Side-Chain Substitutions in a Minibinder Against a MerR-Type Domain Protein

The surface covered by the binder was mostly helical, a long stripe of nonpolar side chains with charged and aromatic groups along its edges. It belonged to an HTH merR-type domain-containing protein from a Bacteroidota bacterium, and the binder was a three-helix miniprotein of 82 residues. All structures and effects on binding described here were predicted by computer, and none was measured in a laboratory.

Target sequence: MPSTKRYYTLSEIATLLHVPEYQARRWVRLFLALPPRKMYRIPAESLPLLQKVRTGVYVHRLRGQELRAFVEGKANLPTAVDYPTLLRTLLAEIEACLKELGDPPLKEP

Starting binder sequence: MSVEELMKKTKKALKKWLKEFEKLMKKKGSASPKEKAKIKRAIDRKATIKARLHDFKEIAKDDKELADFFRRNIKEVDKVKN

This is the structural model for those sequences.
């Protein structure tokens, strides 16, 4: 749905991008060159950039300088989402958390 | 392993972990220093898992079944209090 708003809050950006607010805040700080604020007013024209950040992170699994290069148009990475790999990653994370709960502190190195 | 099998395993593992998390949270009031460290780490892990579920829900937004799977699991995590 097209929006007539000129500015969005972080909560609105998080909703539009379907991400947690802390993630939207991080991306705003890293990619929009806005000073840290309690109450951001994010220009509506920034939404395509934030969507590109989202694509780089979630579709291409990029971080750091690779993500920045992608967002800035210095890299082309058209990759289909690999859902089995995403699920394996999540499952492994949860299984590691289960192991942490069951493991006593290991003896000294 | 198929997406369906991975979804079943992930749900099962999450439910098991959330049950163990609840048991650990019951020990808060009488926790030893070692148990307090374990409790703090578990709370951090819960936040991380929830964030990951949100990330993956977004990745899967064009696949209704997967997006719904992640959404339902986020609800399960939210039902469990620290």
């Amino acid at each position: 749905m097209p929006s007539t708003k000129r500015y969005y809050t972080l909560s609105e950006i998080a909703t539009l991008l379907h991400v947690p607010e802390y993630q939207a805040r991080r991306w705003v700080r890293l990619f929009l060159a806005l000073p840290p604020r309690k109450m951001y007013r994010i220009p509506a024209e920034s939404l395509p950039l934030l969507q590109k950040v989202r694509t780089g992170v979630y579709v291409h699994r990029l971080r750091g300088q690779e993500l920045r290069a992608f967002v800035e148009g210095k890299a082309n990475l058209p990759t289909a989402v690999d859902y089995p790999t995403l699920l394996r990653t999540l499952l492994a994370e949860i299984e590691a958390c289960l192991k942490e709960l069951g493991d006593p502190p290991l003896k000294e190195p | 392993m198929s997406v369906e099998e991975l979804m079943k395993k992930t749900k099962k593992a999450l439910k098991k972990w959330l049950k163990e998390f609840e048991k650990l949270m019951k020990k808060k009031g009488s926790a030893s220093p070692k148990e307090k460290a374990k409790i703090k780490r578990a709370i951090d892990r819960k936040a991380t898992i929830k964030a990951r579920l949100h990330d993956f829900k977004e990745i899967a937004k064009d696949d209704k079944e997967l997006a719904d799977f992640f959404r339902r699991n986020i609800k399960e995590v939210d039902k469990v209090k620290n």

In the starting model, the binder's first helix ran along the target from Pro84 to Leu101. Its second helix covered part of the same stripe and formed salt bridges to target Glu93 and Glu100, while its third reached target Tyr83, Leu87 and Leu90. Each trial made substitutions in the binder and was compared with the baseline, the best design up to that point.

Trial 1 introduced L24S + E58T, and computed binding went down sharply. Binder Leu24, in the first helix, had only grazed target Leu101, and Glu58, in the second, had no consistent partner. The variant could not be placed on the target with confidence, so its contacts were unknown. Serine and threonine favor helices less than the residues they replaced, and the binder's own fold may have suffered, but neither substitution was tested alone. The starting design remained the baseline.

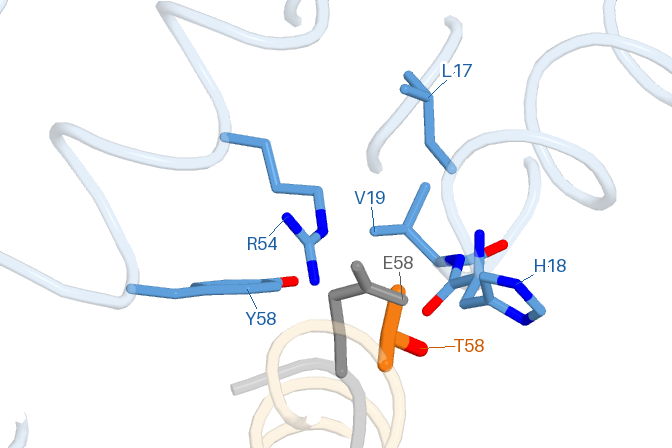
E58T near target His18, Arg54 and Tyr58, with the variant overlaid on the earlier pose, the old side chain in gray, the new in orange and target residues in blue. The close-ups each come from a single predicted structure, whose polar contacts are dashed; the text counts only contacts that most of the models share.

In trial 2, M7I + W17M was predicted to be neutral. Both positions lay in the first helix. Binder Ile7 rested on target Leu87 just as methionine had. Binder Trp17 had covered target Cys97, Leu98 and Leu101; the slimmer Met17 kept the first two and exchanged Leu101 for Ile94, while binder Glu20 came to lie against Leu101. The nonpolar patch thus stayed covered, which may explain the even result. The pair was not retained.

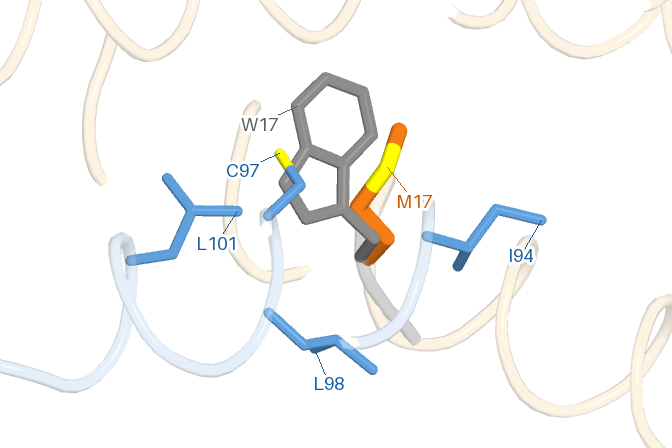
W17M beside target Ile94, Cys97, Leu98 and Leu101.

Trial 3 tested I59E and left predicted binding unchanged. Binder Ile59, late in the second helix, had packed against target Val81 and Leu86, whereas glutamate lay against the target's Val59. Burying a charge is usually costly, so this position was probably exposed enough for the carboxylate to reach water. The baseline kept isoleucine.

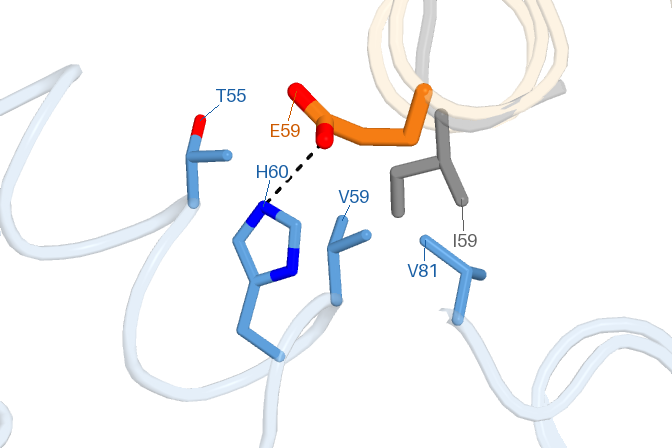
I59E with target Thr55, Val59, His60 and Val81.

With L6M in trial 4, computed binding went down. Binder Leu6, near the start of the first helix, had fitted among target Pro84, Leu87 and Arg88. Methionine kept the latter two but lost the proline. The branched end of leucine probably filled this corner better than a narrow, flexible chain, and Leu6 stayed.

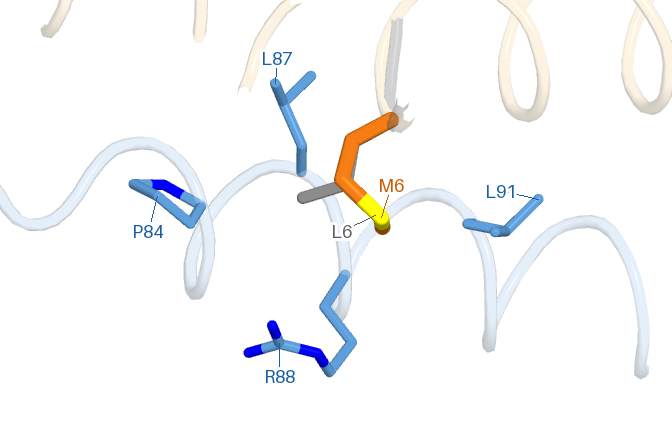
L6M among target Pro84, Leu87, Arg88 and Leu91.

The substitution in trial 5, I59V, was predicted to be neutral. Shorter by one carbon, binder Val59 still touched target Val81, gave up Leu86 and met the target's Val59, and its backbone formed a hydrogen bond to target Tyr83. These gains and losses appeared to balance, and the baseline stood.

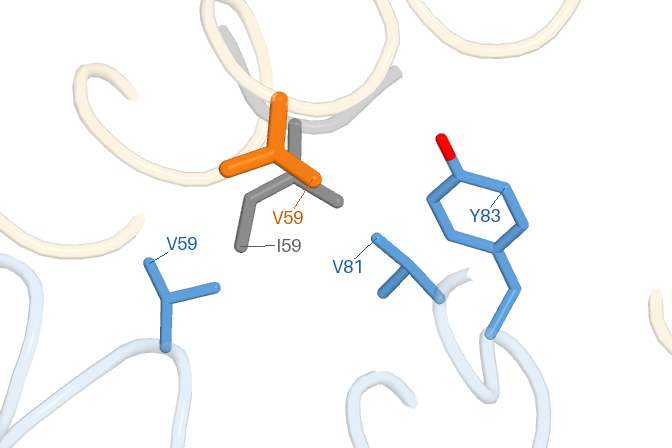
I59V near target Val59, Val81 and Tyr83.

Predicted binding was unchanged by K9Q + D63N in trial 6. In the first helix, binder Gln9 lay on target Leu91 as lysine had, suggesting that the contact used the hydrocarbon stem of the side chain and did not need its charge. In the loop after the second helix, Asn63 settled against target Tyr83, which aspartate had only brushed. Neither substitution was carried forward.

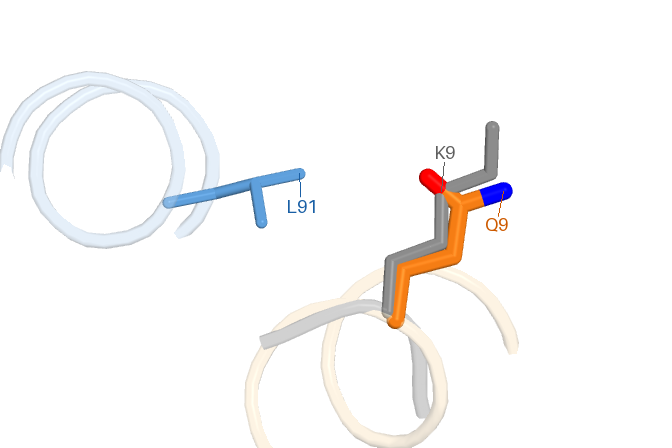
K9Q against target Leu91.

Trial 7 combined R41A + A60L, which was predicted to be deleterious. In the second helix, binder Arg41 had lain against target Glu100, and alanine no longer reached it. Binder Leu60 touched target Tyr83 as Ala60 had, but neighboring Ile59 lost target Val81 and Leu86, and binder Arg52 no longer packed on target Glu93. The larger leucine may have propped the helix away from the surface, although the loss of arginine could also have been responsible. Both were discarded.

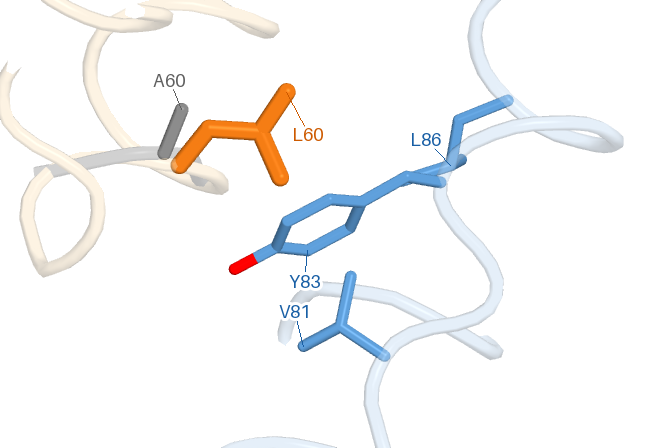
A60L beside target Val81, Tyr83 and Leu86.

In trial 8, W17F + L66M made computed binding go up. Binder Phe17 covered the same target Cys97, Leu98 and Leu101 as tryptophan, so a single ring sufficed for this patch. In the third helix, Met66 kept the contact of leucine with target Tyr83 and extended to Leu87, and binder Asp63 also packed on Tyr83. A closer fit at either end of the stripe could have produced the gain. This variant became the baseline, with both substitutions.

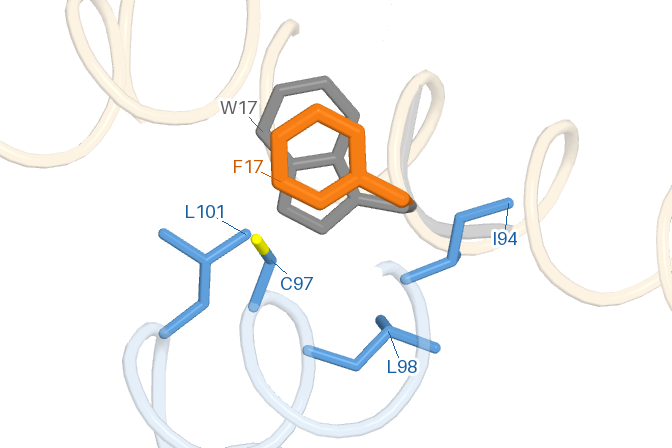
W17F with target Ile94, Cys97, Leu98 and Leu101.

Predicted binding was reduced by F17L + E20P in trial 9. Binder Leu17 retained the partners of phenylalanine and added target Ile94, while position 20 shifted from target Leu98 to Leu101. Further contacts appeared elsewhere, so lost packing did not explain the result. Proline lacks the amide hydrogen needed for helical hydrogen bonding and may have distorted the first helix, though its effect could not be separated from the loss of the ring. The pair was dropped.

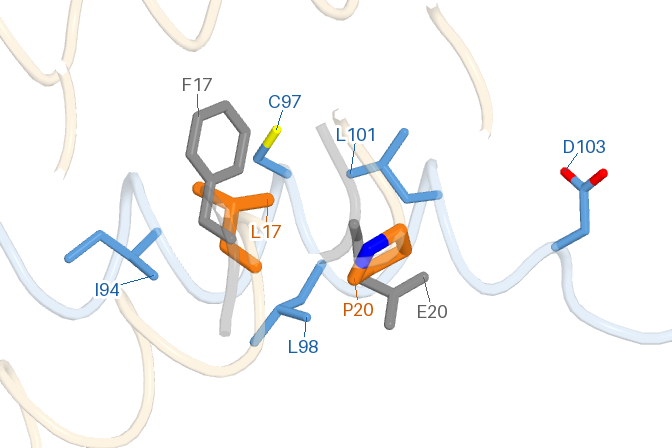
F17L + E20P near target Ile94, Cys97, Leu98, Leu101 and Asp103.

Trial 10, H54V, was predicted to be neutral. Neither histidine nor valine at this second-helix position held a lasting contact with the target. Nearby, binder Arg52 moved its packing from target Glu93 to Leu90 and drew away from the like charge of target Arg54, with no net benefit. His54 was kept.

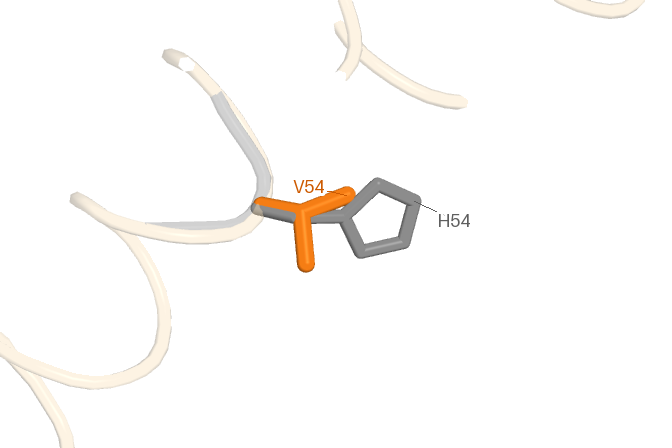
H54V, with no target residue near enough to be shown.

T48E, in trial 11, also left predicted binding unchanged. Binder Thr48, in the middle of the second helix, had packed against target His18 and formed a hydrogen bond with it. Glutamate lost these interactions and placed a negative charge near target Glu93. Both effects would ordinarily be unfavorable, but water may have screened them at this edge of the interface. The substitution was not adopted.

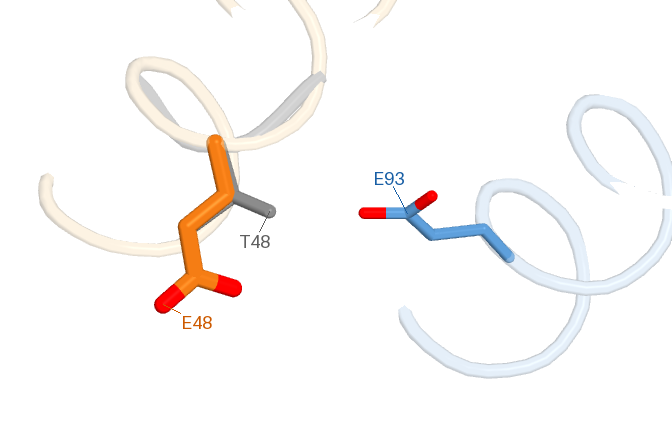
T48E close to target Glu93.

For K12A + A51V in trial 12, computed binding held level. Binder position 12, in the first helix, had no regular partner with either side chain. In the second helix, Ala51 had skimmed target His18 and Arg54, and the larger valine packed on His18. This extra peripheral contact seemed to be worth little, and the baseline stayed in place.

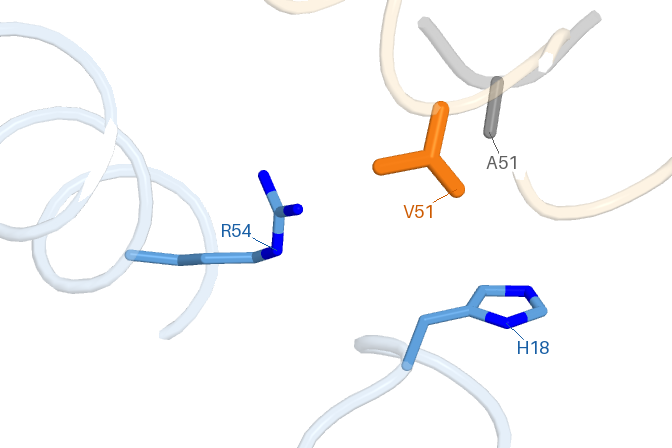
A51V beside target His18 and Arg54.

Trial 13 introduced M7K and was predicted to be neutral. Binder Lys7 lay against target Leu87, as methionine and isoleucine had. A lysine can offer its methylene groups to a nonpolar neighbor while its charged tip stays in water, so this site was probably only partly buried. Met7 was retained.

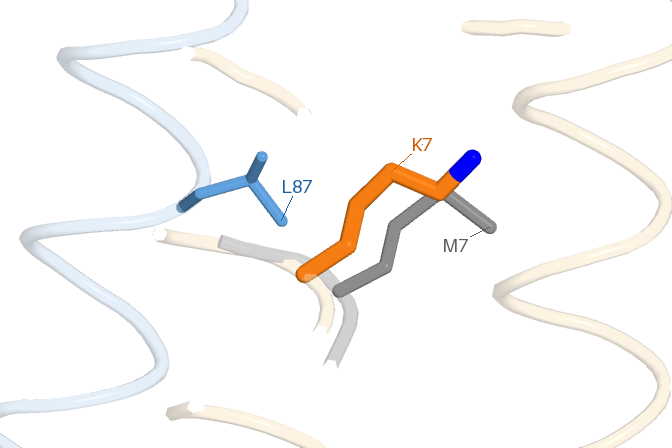
M7K against target Leu87.

In trial 14, R45Y + F56L left predicted binding unchanged. Both positions belonged to the second helix. Binder Tyr45 gave up the salt bridge from arginine to target Glu100 but packed across Cys97, Glu100 and Leu101. Binder Leu56 kept target Leu86 and Leu90 while losing Val59, which phenylalanine reached in this baseline. Added packing around target Leu101 may have offset the losses. Neither substitution was kept.

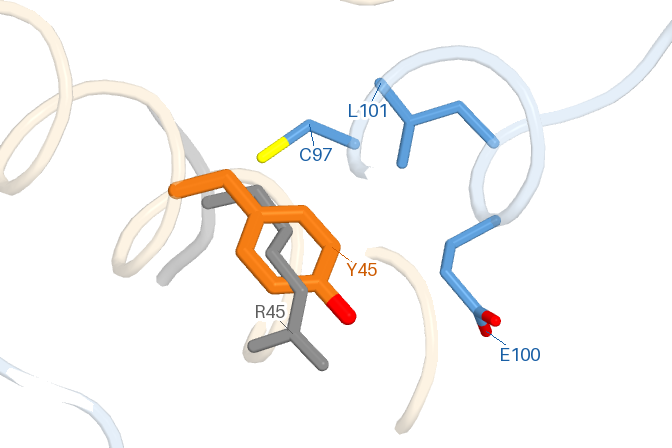
R45Y with target Cys97, Glu100 and Leu101.

Trial 15 tested D55A + F56Y, and predicted binding was improved. Binder Asp55 had formed a salt bridge with target Arg54; alanine instead packed against Arg54 and Tyr58. Binder Tyr56 preserved the ring contacts with target Val59, Leu86 and Leu90 and added a hydrogen bond to the backbone of Leu86. Binder Ala51 and Arg52 also engaged target Tyr58, the arginine through a hydrogen bond to its backbone. A smaller residue at 55 may have let the second helix settle closer while the new hydroxyl anchored it, but their shares were not resolved. Both entered the baseline.

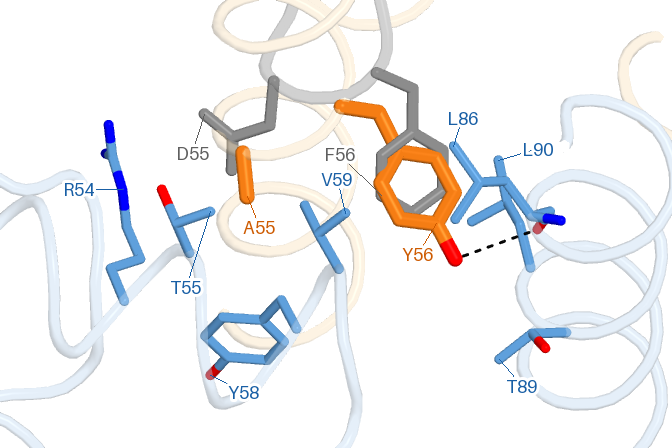
D55A + F56Y among target Arg54, Tyr58, Val59, Leu86 and Leu90.

Trial 16 returned to I59V, which this time was predicted to be beneficial. Binder Val59 touched the target's Val59 and Val81, exactly as isoleucine did in this baseline, so the contacts did not account for the gain. The same substitution had been neutral in trial 5, suggesting that its value depended on the intervening changes, perhaps Ala55 and Tyr56 one helical turn away. It was carried forward.

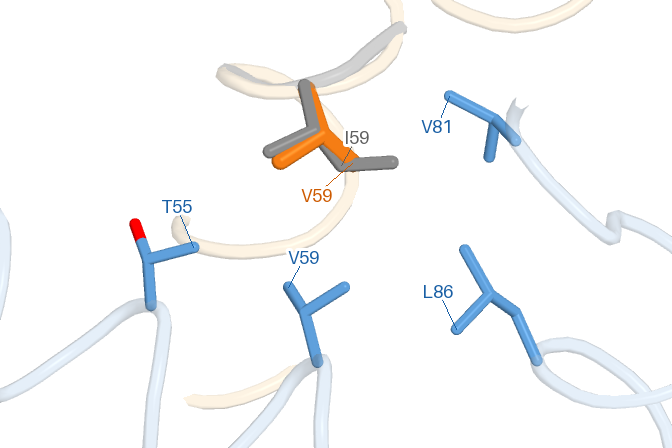
I59V with target Thr55, Val59, Val81 and Leu86.

With A37K in trial 17, predicted binding was unchanged. Binder position 37, early in the second helix, made no persistent contact with the target as alanine or lysine, so the added charge presumably faced water. The baseline kept alanine.

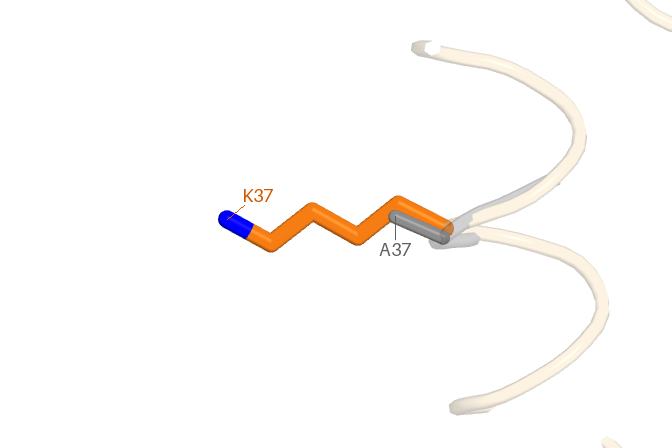
A37K, with no target residue close enough to be drawn.

The best design overall was that of trial 16, carrying W17F + D55A + F56Y + I59V + L66M. Its interface was modelled with confidence, and its predicted binding was greatly improved over the start.

Final binder sequence: MSVEELMKKTKKALKKFLKEFEKLMKKKGSASPKEKAKIKRAIDRKATIKARLHAYKEVAKDDKEMADFFRRNIKEVDKVKN

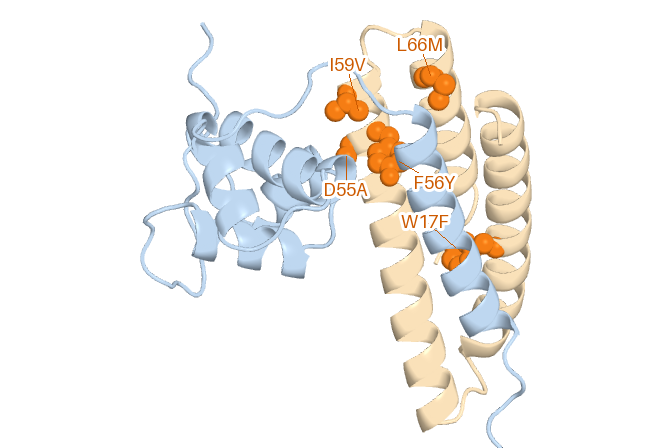
The final complex, with the target in pale blue, the binder in pale orange and side chains that differ from the start as orange spheres.

Taken together, the predictions favored close nonpolar cover of the target stripe formed by Leu86, Leu87, Leu90, Leu91, Ile94, Cys97, Leu98 and Leu101. On the binder, this meant a branched leucine at 6 against target Pro84 and Leu87, and phenylalanine at 17 over target Cys97 to Leu101, together with methionine at 66 beside target Tyr83 and Leu87. In the second helix, they favored a small residue at 55 against target Arg54 and Tyr58, paired with a tyrosine at 56 that could both pack and hydrogen-bond to the target backbone. In that setting, valine was preferred to isoleucine at 59. Binder Thr10, Ala13, Leu14 and Ile49 completed the cover and Arg52 formed a salt bridge to target Glu93, although none of these was varied.

Binder positions 7, 9, 37, 48 and 54 tolerated changes in chemistry, and salt bridges from 45 and 55 were dispensable in variants that gained packing. The predictions argued against methionine at 6. Less certainly, because each was tried only in a pair, they argued against proline inside the first helix, a bulky residue at 60 or the loss of Arg41, and weaker helix formers at 24 and 58, even though those two positions scarcely met the target.